User: The target is a zinc finger DksA/TraR C4-type domain-containing protein: MTVAIHQTEAVADEPLELLRGMLAEQFALHTARLAELAVSEGLPDGGEDQHTLDVLATASRQAIRDAARALQRMAEGTYGLCENCHQSIPLGRLRAMPDARYCTRCRPHIGRRRWT

The starting binder is a nanobody: QVQLQESGGGLVQAGGSLRLSCAASGRTFDLIAMGWFRQAPGKEREFVTAILLAVGVTNYADSVKGRFTISRDNAKNTAYLQMNSLKPEDTAVYYCAGISLSPGTVYPGFDYWGQGTQVTVSS

Computed backbone of the complex, before any changes:
């Protein structure tokens, strides 16, 4: 008898624990950044205007959402599967980008982070 | 829209314990994280701890690690802060805060805030 382990076969226990740690660190980093941004509000001598603070906070909230999504998928047993085609995302891609949602074939064309 | 309300603050002797609660109401399915901040008189507000509601992953400021524990009860939409081994420097107004799933918030920092509850630790 097999349990539904096919969905986690691309990510063994040791790499999964490392990836979970990286995602927990992403959560920790961005909660701290949001705390720093809340303190900086209204102090232009810090070099930041209100628009810049809003952009940075939006980016940090997005990073928290991405970490939360990946961690939830780990708990559900679907982490590491492409959200479009349901094929396994290569482990090397997950190690570089633990919150990756898509394999390289299904990756959206828009909104890439700096990868040049 | 989410509303957050803190409770459980008060006066306690150094070395003592206190438990804060933060009840969330309204559109609570949008919340992905809840946390606690504090502000002592004359100081800037500082991060204390946060928890991802769905999976229970936590983060603690170094100053409270090992003494404070955040938890949640998703059925009650409530986060808790257990504060042990309290020190006079823990005296502050403690604010509950939340981060929503919806990207359209207009507030910098955390999306929602409670009104705060006073914690006073006497020596």
């Amino acid at each position: 008898m097999t349990v539904a382990i096919h969905q986690t076969e691309a990510v063994a226990d040791e790499p999964l624990e490392l990836l979970r740690g990286m995602l927990a660190e992403q959560f920790a980093l961005h909660t701290a950044r949001l705390a720093e941004l809340a303190v900086s509000e209204g102090l232009p001598d810090g070099g930041e205007d209100q628009h810049t603070l809003d952009v940075l906070a939006t980016a940090s909230r997005q990073a928290i959402r991405d970490a939360a999504r990946a961690l939830q998928r780990m708990a559900e047993g679907t982490y590491g599967l492409c959200e479009n085609c349901h094929q396994s995302i290569p482990l090397g891609r997950l190690r570089a980008m633990p919150d990756a949602r898509y394999c390289t074939r299904c990756r959206p064309h828009i909104g890439r982070r700096r990868w040049t | 829209q989410v509303q957050l309300q803190e409770s459980g603050g008060g006066l306690v002797q150094a070395g003592g314990s206190l438990r804060l609660s933060c009840a969330a109401s309204g559109r609570t399915f949008d919340l992905i994280a809840m946390g606690w901040f504090r502000q002592a008189p004359g100081k800037e507000r500082e991060f204390v701890t946060a928890i991802l509601l769905a999976v229970g992953v936590t983060n603690y400021a170094d100053s409270v690690k090992g003494r404070f524990t955040i938890s949640r009860d998703n059925a009650k939409n409530t986060a808790y802060l257990q504060m042990n081994s309290l020190k006079p420097e823990d005296t502050a107004v403690y604010y509950c805060a939340g981060i929503s799933l919806s990207p359209g918030t207009v507030y910098p920092g955390f999306d929602y805030w409670g009104q705060g509850t006073q914690v006073t630790v006497s020596s």

Where do they meet?

Reply: On a helical face of the target. The binder's CDR2 covers a hydrophobic patch around target F27, A68 and L71, its framework rests against target T31, A35 and V39, and CDR3 hydrogen-bonds through its backbone to target R61 and R65. Numbering is sequential along each chain, not an antibody scheme. All structures and outcomes here are computed, with nothing measured in a lab.

User: What do S100E and G109E do together in CDR3?

Reply: Predicted affinity falls sharply. Originally, the backbones of S100 and G109 bond to target R65 and R61 respectively. Glutamates might seem suited to arginines, but the mutant cannot be placed reliably, so its contacts offer no explanation.

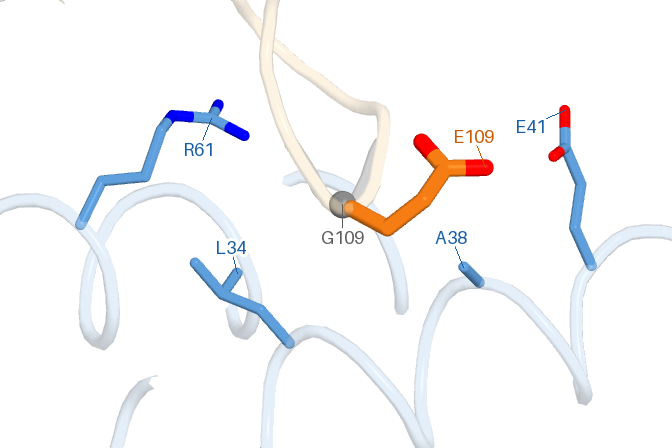
G109E laid onto the earlier pose near target E41 and R61, with the old side chain gray, the new orange and target residues blue. Here and below, any dashes link polar atoms that lie close in one sampled model; some don't hold up in repeat predictions, and the text doesn't count them.

User: What about L52F in CDR2?

Reply: It underperforms badly in silico. Leucine sits against target F27 and A68, while the mutant has no dependable pose. A rigid ring may be too bulky for that space.

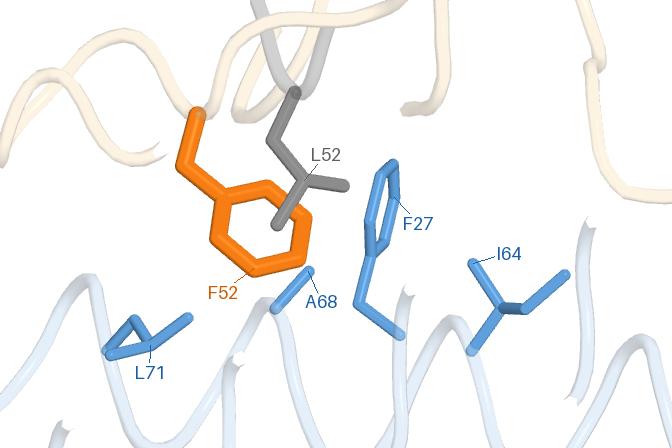
L52F beside target F27, A68 and L71.

User: And I51R with T105S?

Reply: Predicted affinity is about level, so the starting design stays. Either residue at 51 only grazes target F27, and 105 remains marginal near target R61. New contacts elsewhere bring no evident benefit.

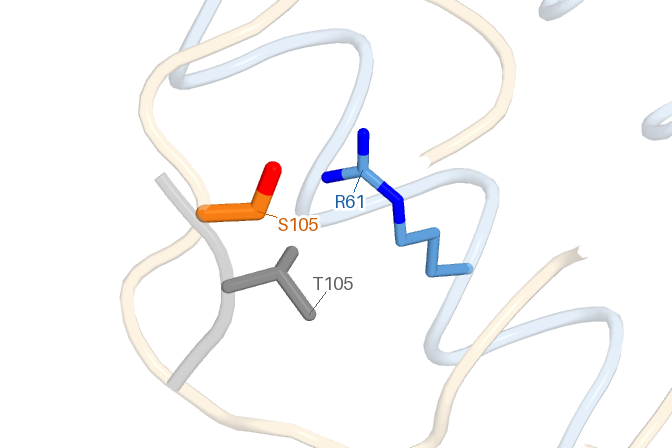
T105S near target R61.

User: How does L101W fare in CDR3?

Reply: It outperforms the start in silico and becomes the best design so far. The backbone bond to target R65 persists, so the contacts don't explain the gain. Possibly the broad indole covers the neighbouring helix better.

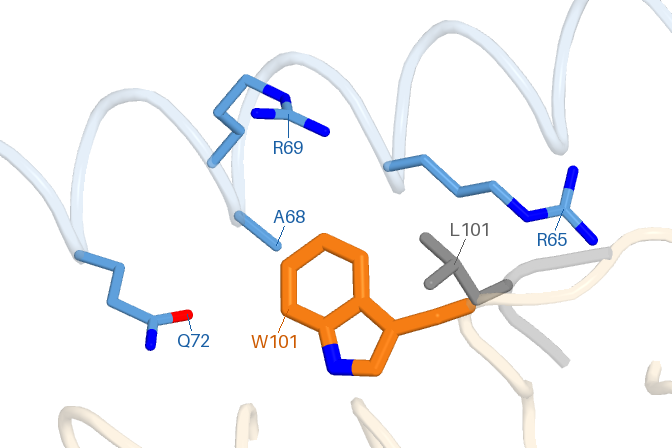
L101W beside target R65, A68 and R69.

User: Building on that, G109W?

Reply: Predicted affinity falls. Tryptophan keeps the backbone bond to target R61, reaches target L37, A38 and L53, and hydrogen-bonds to target E41. However, binder F110 leaves target T31, suggesting that the bulk disturbs the loop's seating.

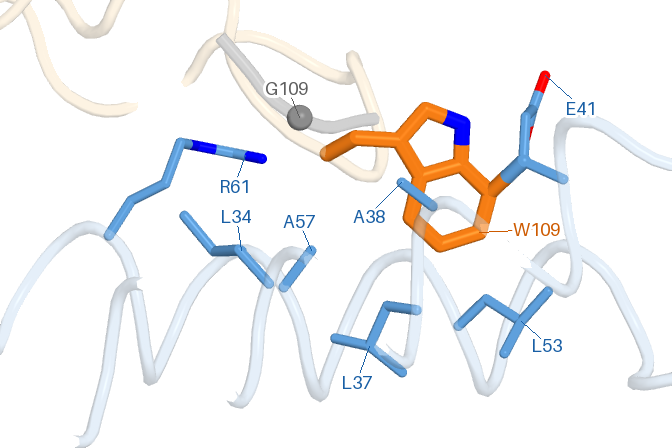
G109W among target L37, A38, E41 and L53.

User: What if T58G, I99V, S100G and G109A come together?

Reply: This mutant underperforms in silico. Position 58 loses its faint touch on target F27, 99 shifts from target I64 to R61, and 100 keeps its backbone bond. A109 gains target L34, A38 and E41, but binder F110 again loses target T31. No single change can be blamed.

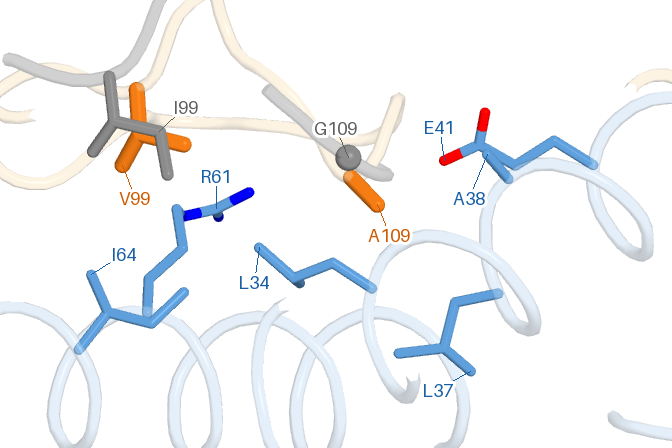
G109A and I99V near target L34, A38, R61 and I64.

User: Y107L alone?

Reply: Modelled affinity holds about steady. This CDR3 position bonds to target R61 through its backbone, which leucine also does. Binder F110 loses target T31 here too, so that loss alone is probably not decisive.

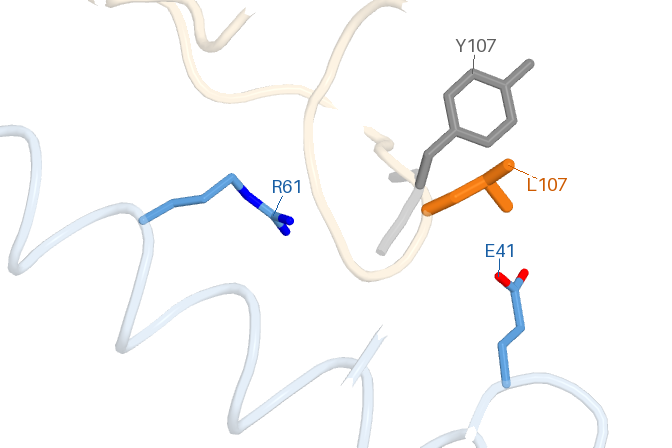
Y107L near target E41 and R61.

User: What does F110Y do?

Reply: It roughly ties the best design so far in silico. The ring still lies against target T31 and L34, and tyrosine adds a hydrogen bond to the T31 backbone. That may merely repay the cost of burying a hydroxyl.

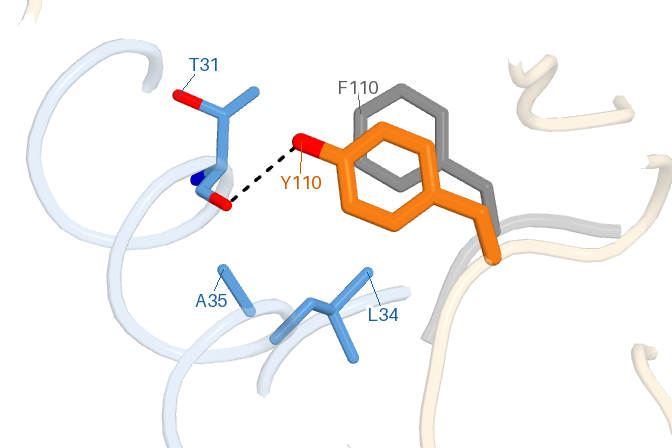
F110Y beside target T31 and L34.

User: And I51W with W101G?

Reply: Predicted affinity drops steeply. Position 51 still only brushes target F27, while G101 loses the backbone bond to target R65. Glycine may loosen the loop there, though I51W could contribute.

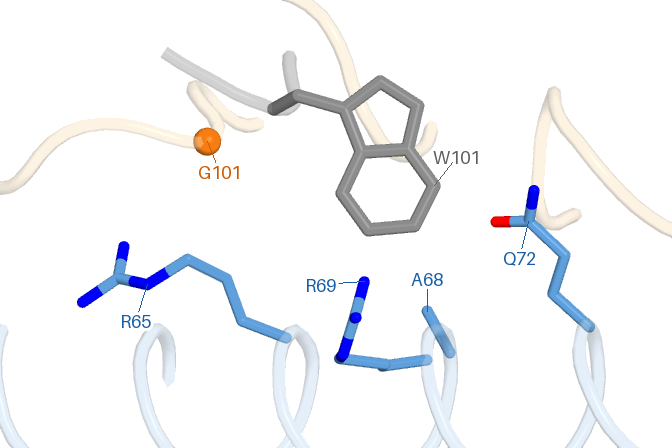
W101G near target R65 and R69.

User: How about I32F and S102R?

Reply: The pair underperforms in silico. In CDR1, F32 adds target I64 to its R65 contact, while 102 stays at the edge of R65. Ring bulk or repulsion between arginines could be responsible.

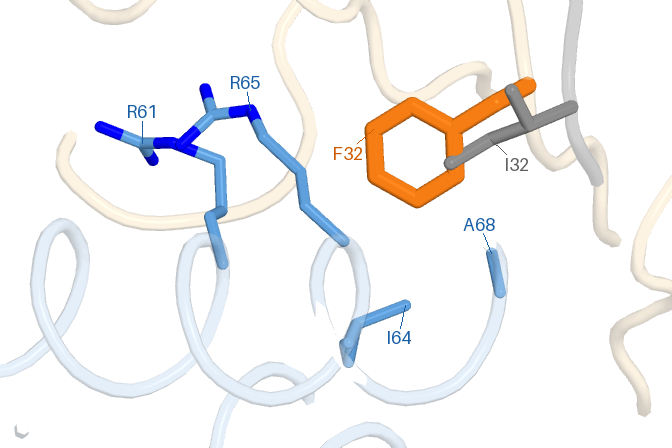
I32F beside target I64 and R65.

User: What of A54T, V57I, S102D and Y107G?

Reply: Predicted affinity hardly moves. The larger I57 reaches target L71 as well as A24, but 54 eases off target Q72, 102 drifts from target R65, and 107 loses its bond to target R61. Gains and losses may cancel.

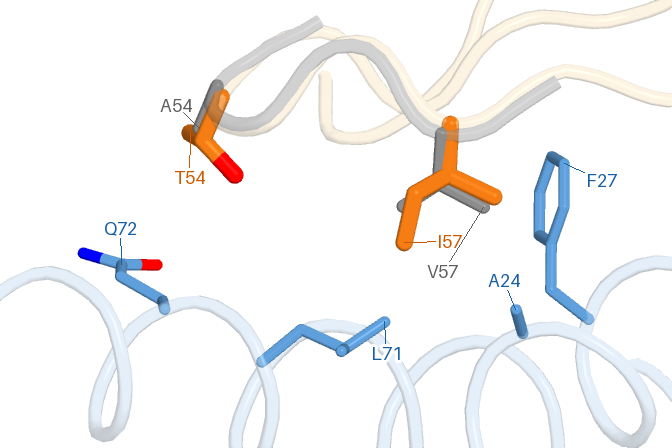
V57I and A54T near target A24, L71 and Q72.

User: L52Y, V57P, S100G and Y107F?

Reply: Computed affinity falls a long way. Y52 adds target L71, but P57 loses target A24, and binder N59 lets go of target F27 and A28. Positions 100 and 107 keep their backbone bonds, so distortion of CDR2 by the ring or the proline seems plausible.

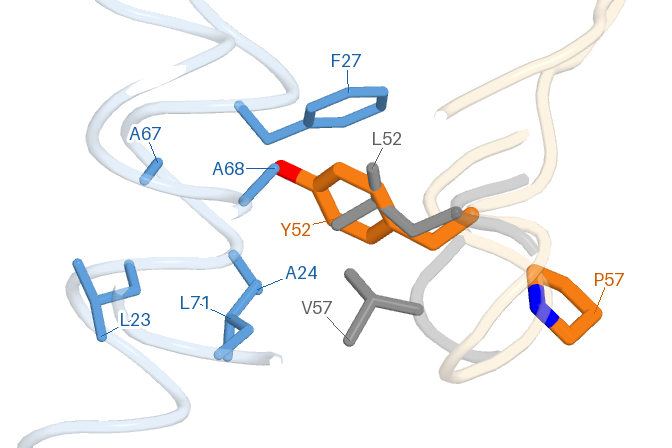
L52Y and V57P near target A24, F27 and L71.

User: What happens with A33G and V55I?

Reply: They underperform heavily in silico. Removing the methyl at 33 in CDR1 costs a contact with target F27, and I55 in CDR2 keeps target L71 but loses Q72. Either spot may need a close fit.

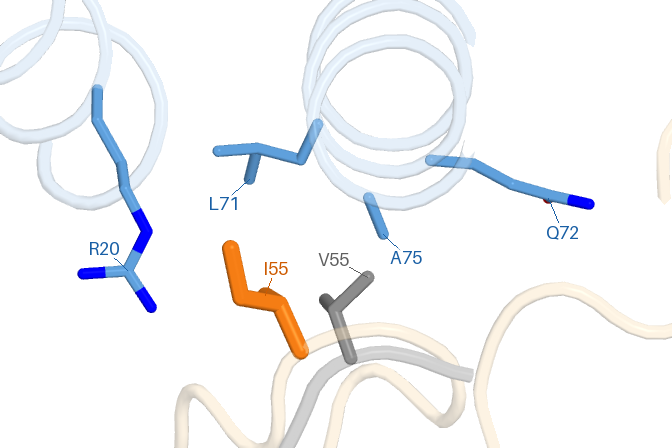
V55I beside target L71 and Q72.

User: And L52W with P103E?

Reply: There is a large fall in predicted affinity. W52 keeps target F27 but trades A68 for L71, and E103 largely gives up proline's contact with target R65. The changes aren't separated, but this matches the other aromatics at 52.

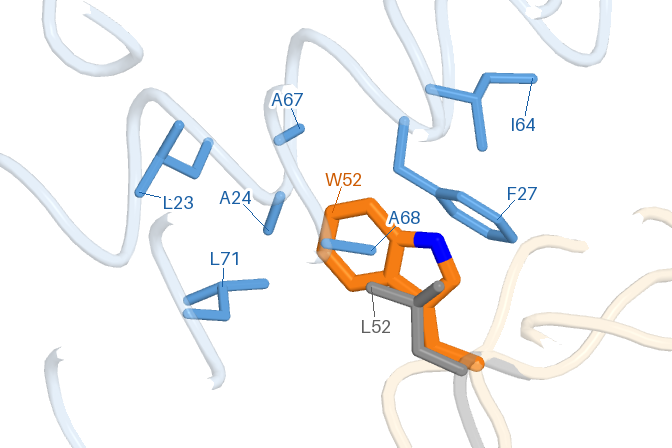
L52W among target F27, A68 and L71.

User: How do I32L, T58N, P103K and D111E fare?

Reply: About the same as the best design so far, in silico. E111 extends its salt bridging from target R61 to R65, while 32 and 103 slacken against R65 and 58 stays peripheral. The added charge pairing may offset lost packing.

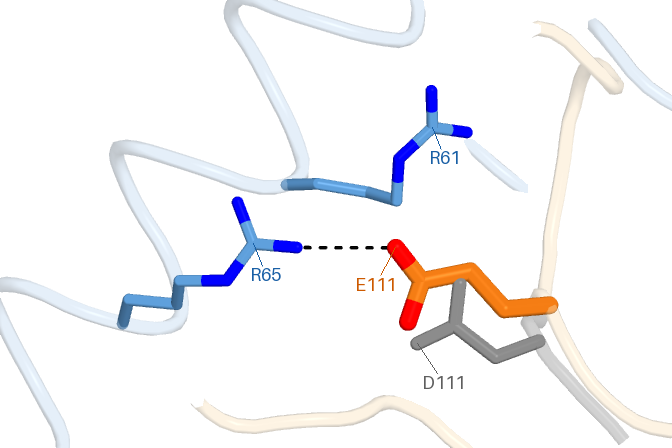
D111E with target R61 and R65.

User: What about T105S with Y107G?

Reply: Predicted affinity rises, and both join W101 in the best design so far. The contacts don't explain it: 105 loses its slight touch on target R61, and 107 its backbone bond there. Each change appeared earlier in a neutral mutant, so context seems to matter, perhaps through CDR3's shape.

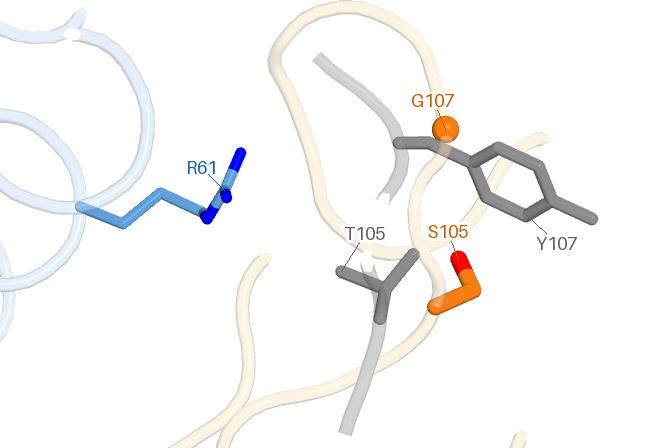
Y107G and T105S near target R61.

User: From there, L52I, A54S, S100G and P103D?

Reply: This mutant outperforms the best design so far in silico, and all four changes carry forward. D103 forms a salt bridge with target R61, where proline only skimmed target R65. I52 retains target F27 and A68, S54 retains target Q72, and G100 still bonds to R65. Binder A50 also regains F27. The salt bridge is a plausible cause, but it isn't isolated.

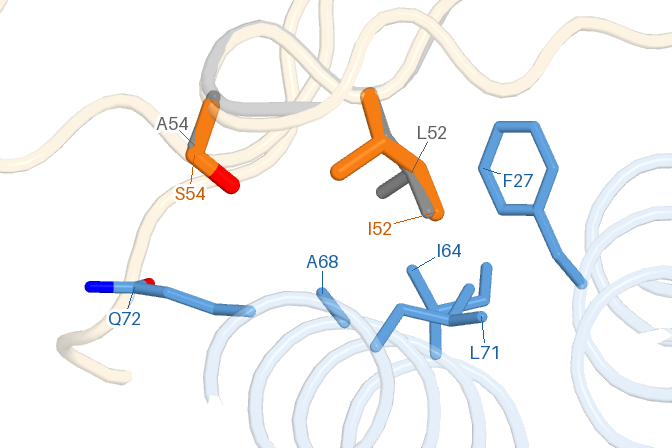
L52I and A54S near target F27, A68 and Q72.

User: And A50Y, V57N, S102T and F110Y?

Reply: Predicted affinity falls, so these are dropped. Y50 spreads from target F27 to A28 and T31, but polar N57 largely leaves target A24 and L71, and Y110 loses target L34. Position 102 stays marginal. Binder I52 and S54 also lose contacts, suggesting that CDR2 is displaced.

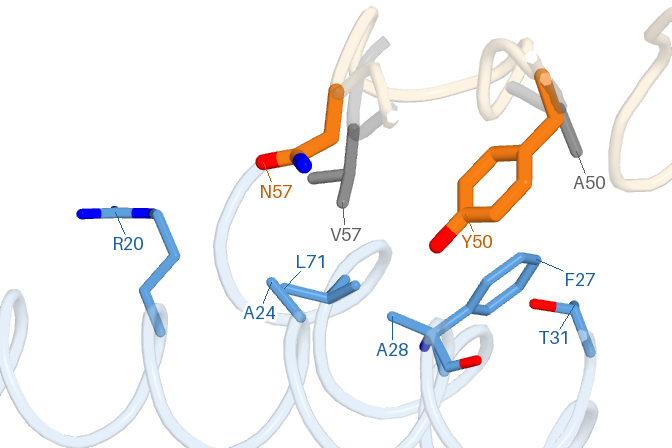
A50Y and V57N near target A24, F27, T31 and L71.

User: Which design is best overall?

Reply: The one carrying L52I, A54S, S100G, L101W, P103D, T105S and Y107G. It far outperforms the start in silico. In its confidently modelled interface, W101 lies against target R65 and R69, and the S105 and G107 backbones bond to target R61.

Its sequence is: QVQLQESGGGLVQAGGSLRLSCAASGRTFDLIAMGWFRQAPGKEREFVTAIILSVGVTNYADSVKGRFTISRDNAKNTAYLQMNSLKPEDTAVYYCAGIGWSDGSVGPGFDYWGQGTQVTVSS

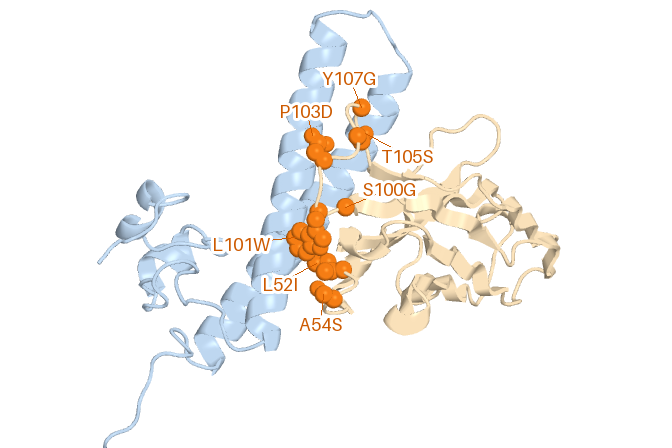
The final complex, target pale blue and binder pale orange, with side chains that differ from the start as orange spheres.

User: What does this target want from a binder?

Reply: The predictions favor medium aliphatic side chains at binder 52, 55 and 57 over the target's F27, A68 and L71 patch, with alanines at 33 and 50 and N59 hydrogen-bonding to target T31. Binder F37, F47 and F110 supply aromatic cover around target T31, L34 and A35.

At target R61 and R65, they favor CDR3 backbone hydrogen bonds, tryptophan at 101 and acidic residues at 103 and 111, with aspartate the supported choice at 103. Small residues at 100, 105 and 107 are favored only in particular combinations.

They disfavor aromatics at 52, replacing glycine at 109, and combinations that strip 33 or 101 to glycine. Extra contacts alone are a poor guide to predicted affinity.